Refining a minibinder against a Bacteroidota glyoxalase-family protein

The starting design was an 82-residue minibinder with two helices, directed at a glyoxalase/bleomycin resistance/dioxygenase family protein from Bacteroidota. All structures and binding effects here are model predictions, and experiments might show otherwise.

Target sequence: MEFDRTGIILYTSEYKKCVEFYRNIIGLTKMFETENLTCFKFGGSYLMVELADEYRGTETESDRIKTCLRMNVPNVKELADKLTEKNVEVDYQEHSWGTIAKFFDPDGNLCAFRDSDTFEKQIIK

Starting design: GSSGLSGESLERNAANALRRQRWLVAATARLAELQRQLAELEAKAAGAGGFSPEEKKEYYRLRREIRKTRRRIDYLKQPDRP

The binder's first helix lay along the target's E89 to E94 stretch. Its second helix ran from the target's S62 and D63 across the strands bearing K102, F104 and L110, and its C-terminal tail reached the target's Y11, L37, E50 and W97. Each candidate was compared with the reference, the best design up to that point.

1. In this binder, R81V was predicted to reduce binding. The tail arginine had rested against the target's Y11 and A52, formed a salt bridge with E50 and hydrogen-bonded to K102 through its backbone. Valine gave no reliable docked structure, perhaps because it is too short to span that surface. The reference stayed.

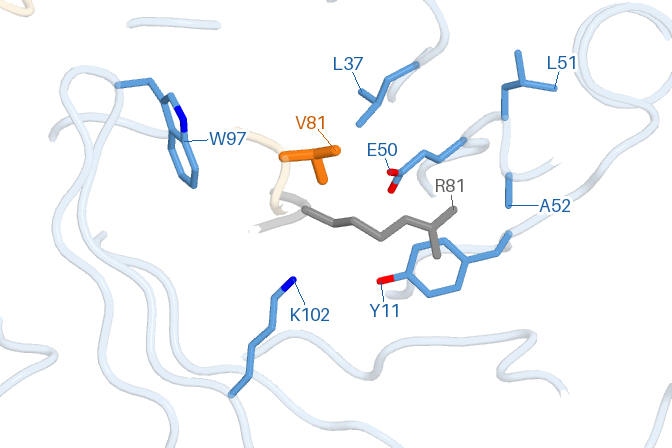
R81V near the target's Y11, E50, A52 and K102, with the old side chain gray, the new one orange and target residues blue. These views use one predicted model apiece and draw its polar contacts as dashes; the description keeps to bonds found in a majority of the models.

2. As a variant of the reference, the candidate with D74I, Y75R, P79F and D80G was a weaker predicted binder. Y75, on the second helix, had nestled among the target's I65, D91, K102, F104 and L110, while D74 had paired with target R64 and D80 had touched H95. P79 had no lasting contact. The model could not place this candidate confidently, so no single edit could be blamed, and all were dropped.

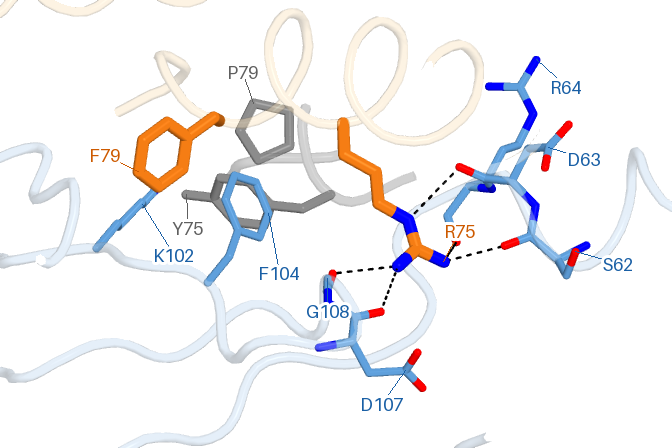
Y75R and P79F near the target's D63, R64, K102 and F104.

3. Status of W23K, K68W and P79Y: predicted affinity fell far below the reference. On the first helix, W23 had covered the target's E89, V90 and D91. On the second, K68 had hydrogen-bonded to the target's P106 backbone and leaned on D107. Disturbing both helices may have been too much, but no trustworthy pose emerged to show it. None was kept.

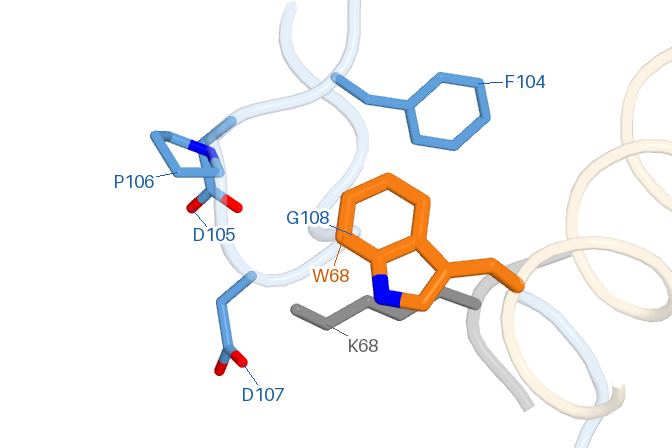
K68W beside the target's P106, D107 and G108.

4. The short version for N13Y, R71H and D80N: likely much worse binding. N13 and R71 had hydrogen-bonded to the target backbone at E94 and S62 respectively, and D80 had met H95. With the new placement uncertain, the contacts could not explain the loss, and the candidate was discarded.

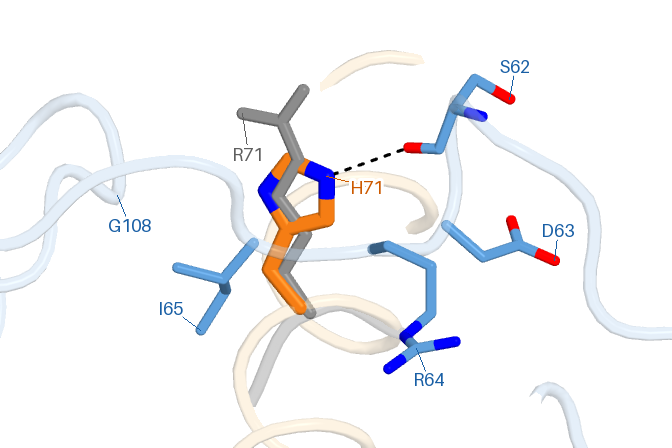
R71H near the target's S62, D63 and R64.

5. For R72Y, the model expected binding to fall. Tyrosine preserved this second-helix position's contact with the target's F104 but could not replace arginine's salt bridge to E89. The binder's N16, R20 and P82 also lost contacts, so the cost may have come partly from wider disruption. R72 stayed.

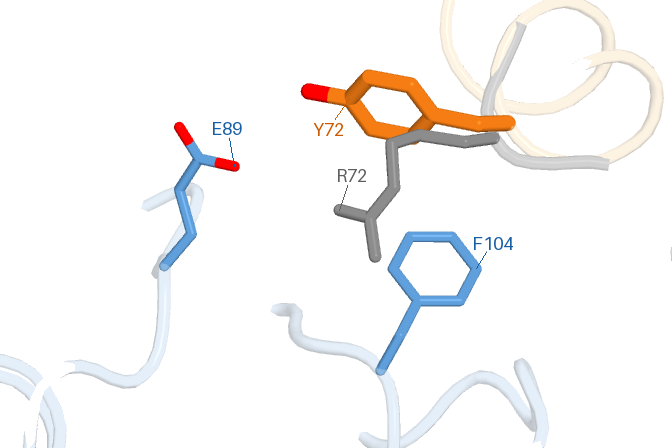
R72Y beside the target's E89 and F104.

6. Bottom line on R81M: poorer predicted binding. Methionine still touched the target's E50, but the salt bridge, the Y11 and A52 contacts and the backbone bond to K102 were gone. The binder's D74 also switched partners from target R64 to R56. As with valine, a poorly seated tail was a plausible cause, and the edit was dropped.

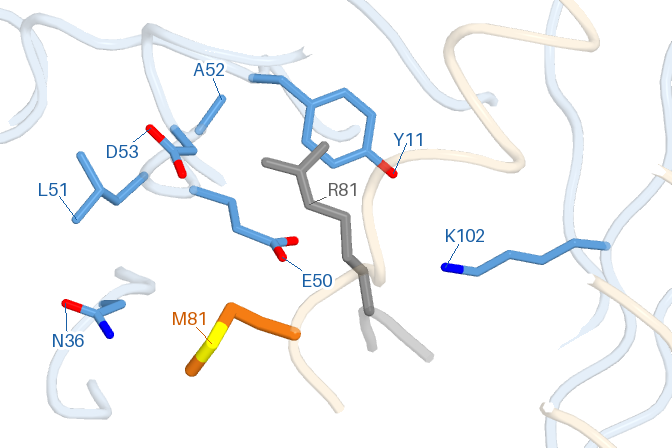
R81M near the target's Y11, E50, A52 and K102.

7. In this binder, L18K, E40A and Y75M together left predicted binding about the same. Positions 18 and 40 stayed clear of the target. Methionine gave up tyrosine's hydrogen bonds to the target's D91 and Q93 and its contact with I65, yet still lay against D91, K102, F104 and L110. Filling this partly hydrophobic patch seemed to matter more than the hydroxyl, although new contacts from the binder's R20 and R71 may have compensated. The reference was unchanged.

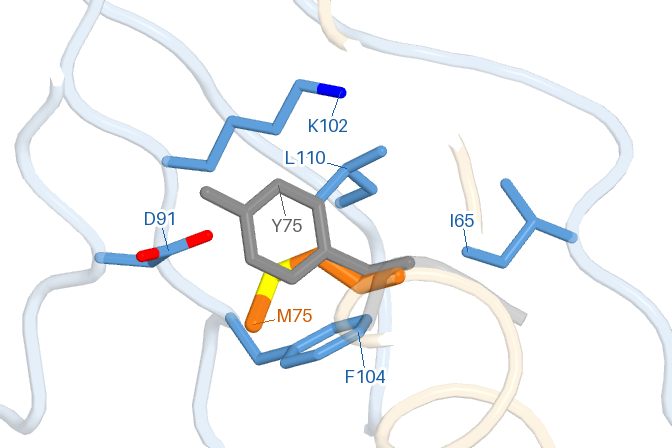
Y75M among the target's D91, K102, F104 and L110, with the old binder overlaid on the new pose.

8. As a variant of the reference, the candidate with N13Y, R72I, R81H and P82L was predicted to bind about equally well. Y13 let go of the target's E94, and I72 kept F104 but lost the E89 salt bridge. H81 also lacked a salt bridge but, unlike methionine, retained the target's Y11 and A52 and the backbone bond to K102. L82 kept proline's contacts with target L37 and W97 and added backbone hydrogen bonds to Y11, E50 and R70. Gains in the tail may have offset losses on the helices. The edits were not adopted.

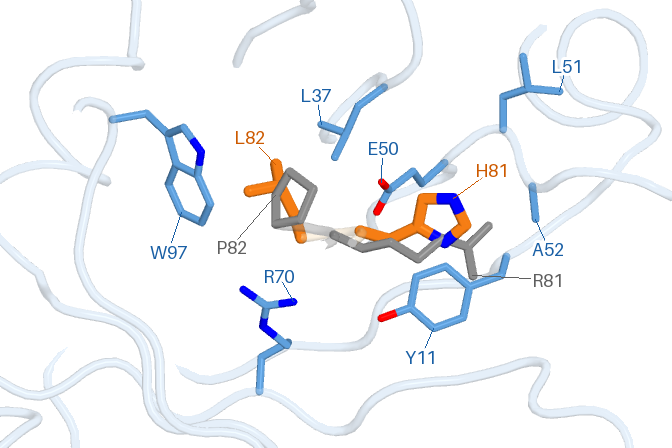
P82L and R81H near the target's Y11, L37, E50, R70 and W97.

9. Status of W23N, R70H, P79Q and P82V: modelled affinity dropped sharply. The edits removed W23's broad ring, the binder R70 that had paired with target D63, and both tail prolines. No dependable complex was predicted. Both candidates lacking W23 had now fared very badly, though neither isolated it. The reference held.

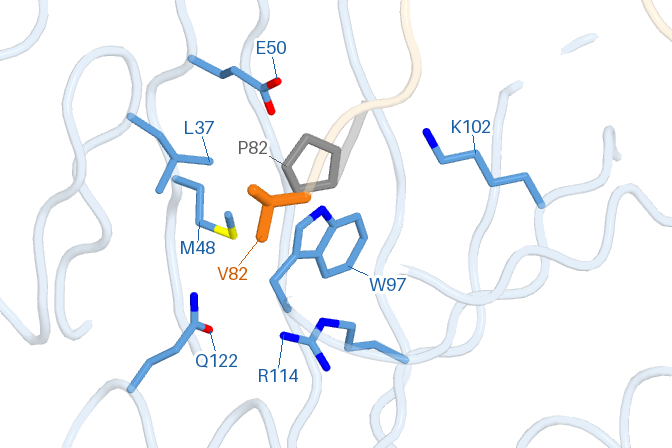
P82V near the target's L37, E50 and W97.

10. The short version for L5R, D80L and R81Y: likely worse binding. Near the N-terminus, L5 had only grazed the target's E94 to S96, and arginine made no lasting contact. L80 still met the target's H95. Y81 lay against E50 and W97 but lost Y11, A52, the salt bridge and the K102 bond, echoing methionine, although the other edits may have contributed. All were set aside.

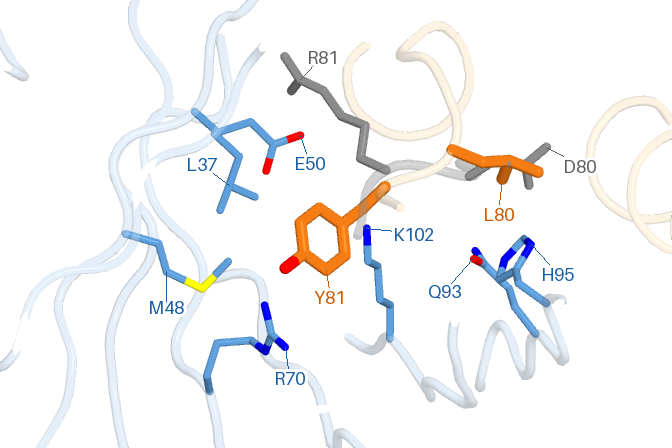
R81Y and D80L near the target's E50, H95 and K102.

11. For R19D, R67M and P79N, the model expected binding to fall. R19 had hydrogen-bonded to the target's V90 backbone, and R67 had formed a salt bridge with D107. Removing positive charge beside such an acidic surface could be costly, but the pose was too uncertain to tell. Every candidate replacing P79 had also failed to dock confidently, always alongside other edits. These were dropped too.

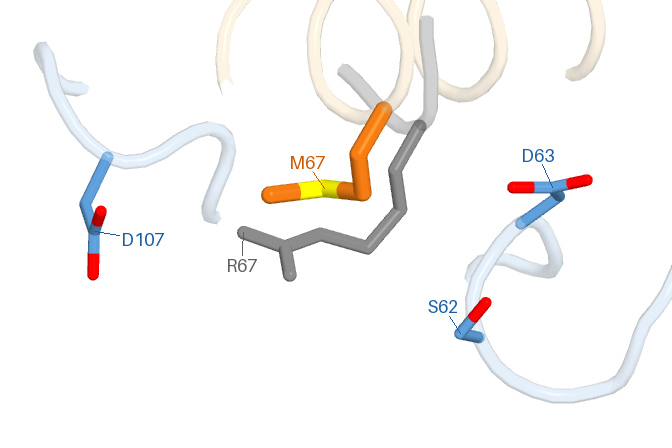
R67M near the target's S62, D63 and D107.

12. Bottom line on D74F: improved predicted binding. On the second helix, aspartate had formed a salt bridge with the target's R64 and a hydrogen bond to the I65 backbone, but sat close to the like-charged E59. Phenylalanine rested on target K66 instead, and the binder shifted, gaining a salt bridge from its own R64 to target E14 while loosening at S62, D63 and I65. Relief of charge repulsion may have helped, though the shift blurred the cause. This became the reference.

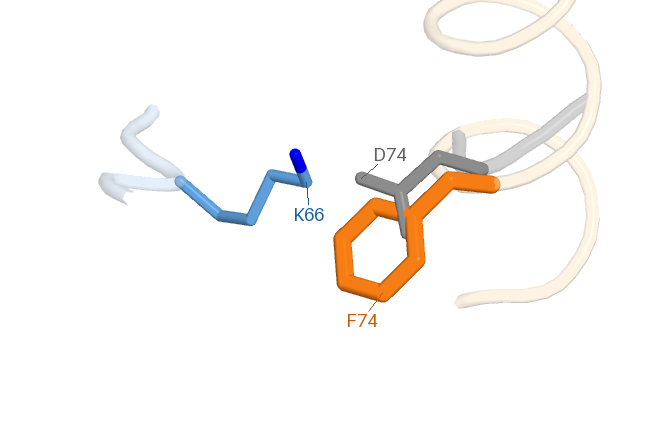
D74F beside the target's K66, with the old binder overlaid on the new pose.

13. In this binder, K77H, Q78N and P82Q were predicted to boost binding. At the end of the second helix, H77 hydrogen-bonded to the target's R56, where lysine had made no lasting contact. N78 lost the backbone bond that Q78 had made to target K102. In the reference pose, P82 had touched the target's W97 and bonded through its backbone to R70 and R114; Q82 lay against L37 and W97, with backbone bonds to E50 and R70. The binder moved again, bringing its R70 and R71 against target D63. The edits shared the credit and were carried forward.

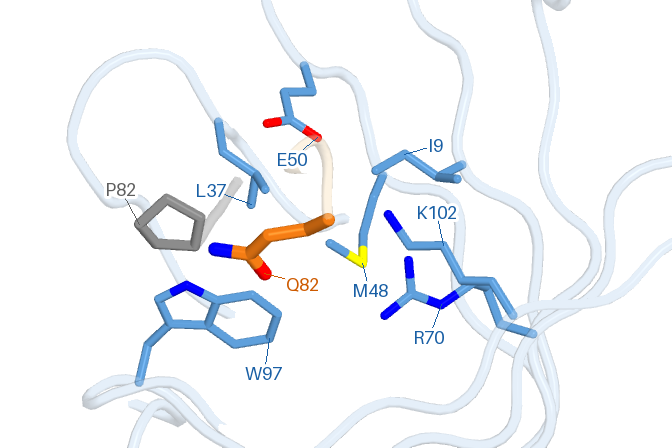
P82Q near the target's L37, E50, R70 and W97, with the old binder overlaid on the new pose.

14. As a variant of the reference, the candidate with G1S, S3E, R72K and F74I was a stronger predicted binder. S1 gained a backbone hydrogen bond to the target's S96, which E3, like serine before it, only brushed. K72 preserved both the E89 salt bridge and the F104 contact. F74 had by then settled on the target's R64 and I65, whereas I74 lay against E59 and D63, acidic neighbors that an uncharged side chain would not repel. No edit was isolated, and all entered the reference.

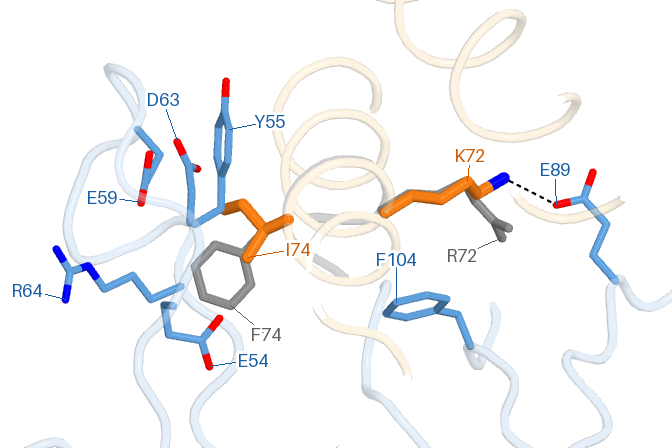
F74I and R72K near the target's E59, D63, E89 and F104.

15. Status of N13E: predicted affinity diminished versus the reference. Asparagine had hydrogen-bonded to the target's E94 backbone, whereas glutamate scarcely reached that residue, and the binder's L5 and S9 lost contacts nearby. Since the uncharged Y13 had also lost this bond in a candidate that held level, repulsion from E94 may have been the added burden. N13 stayed.

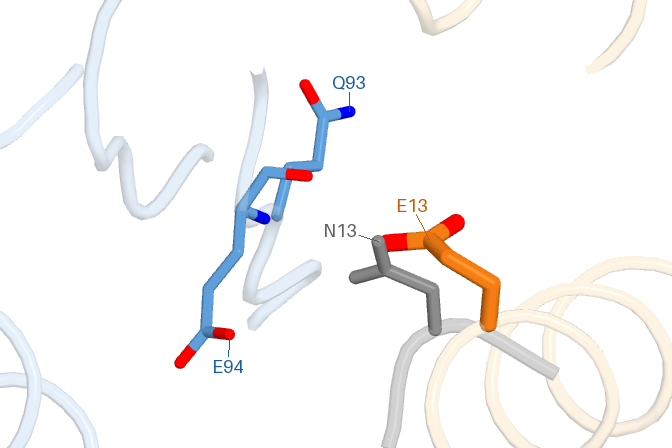
N13E beside the target's Q93 and E94.

16. The short version for N16M: likely better binding. Asparagine, on the first helix, had hydrogen-bonded to the target's Y92 backbone. Methionine instead lay along D91 and Y92, and the binder's D80 lost touch with target H95. Covering the strand with a flexible nonpolar side chain apparently outweighed the lost hydrogen bond. The edit was kept.

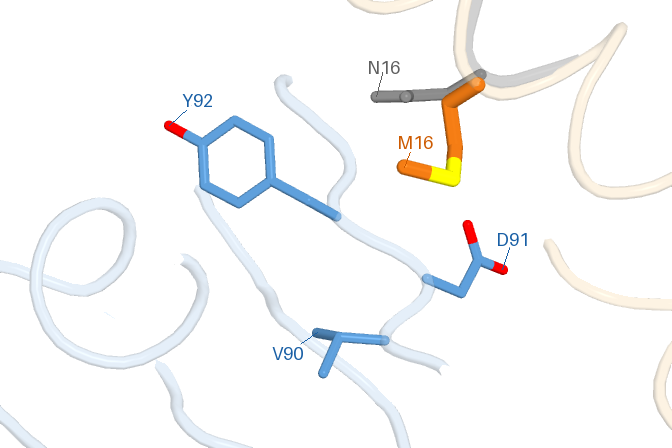
N16M beside the target's V90, D91 and Y92.

That candidate was the best overall, with a confidently modelled interface and far better predicted binding than the start. It carried G1S, S3E, N16M, R72K, D74I, K77H, Q78N and P82Q.

Final design: SSEGLSGESLERNAAMALRRQRWLVAATARLAELQRQLAELEAKAAGAGGFSPEEKKEYYRLRREIRKTRRKIIYLHNPDRQ

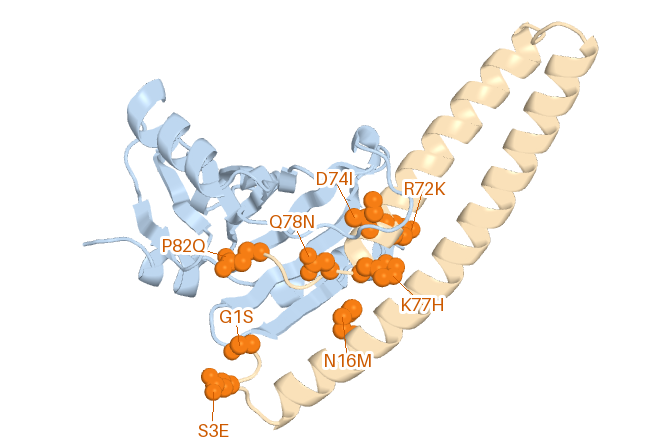
The whole final complex, with the target pale blue, the binder pale orange and side chains that differ from the start as orange spheres.

Against this target, the predictions favored a first helix that combined nonpolar cover with polar partners for the acidic strand. The binder's M16 and W23 covered the target's E89 to Y92, R20 paired with D91, and S9, R12 and N13 engaged E94. On the second helix, they favored positive charges at 70 and 72 facing the target's D63 and E89, a nonpolar residue at 74, and tyrosine or methionine at 75 over F104 and L110. In the tail, they favored arginine, or possibly histidine, at 81 against the target's Y11 and A52, and a residue such as glutamine at 82, touching L37 and W97 with its backbone bonded to E50 and R70.

The predictions disfavored acidic side chains at binder positions 13 and 74, tyrosine at 72, and valine or methionine at 81. Replacing W23 or P79 also looked risky, although those edits were only tried in combination.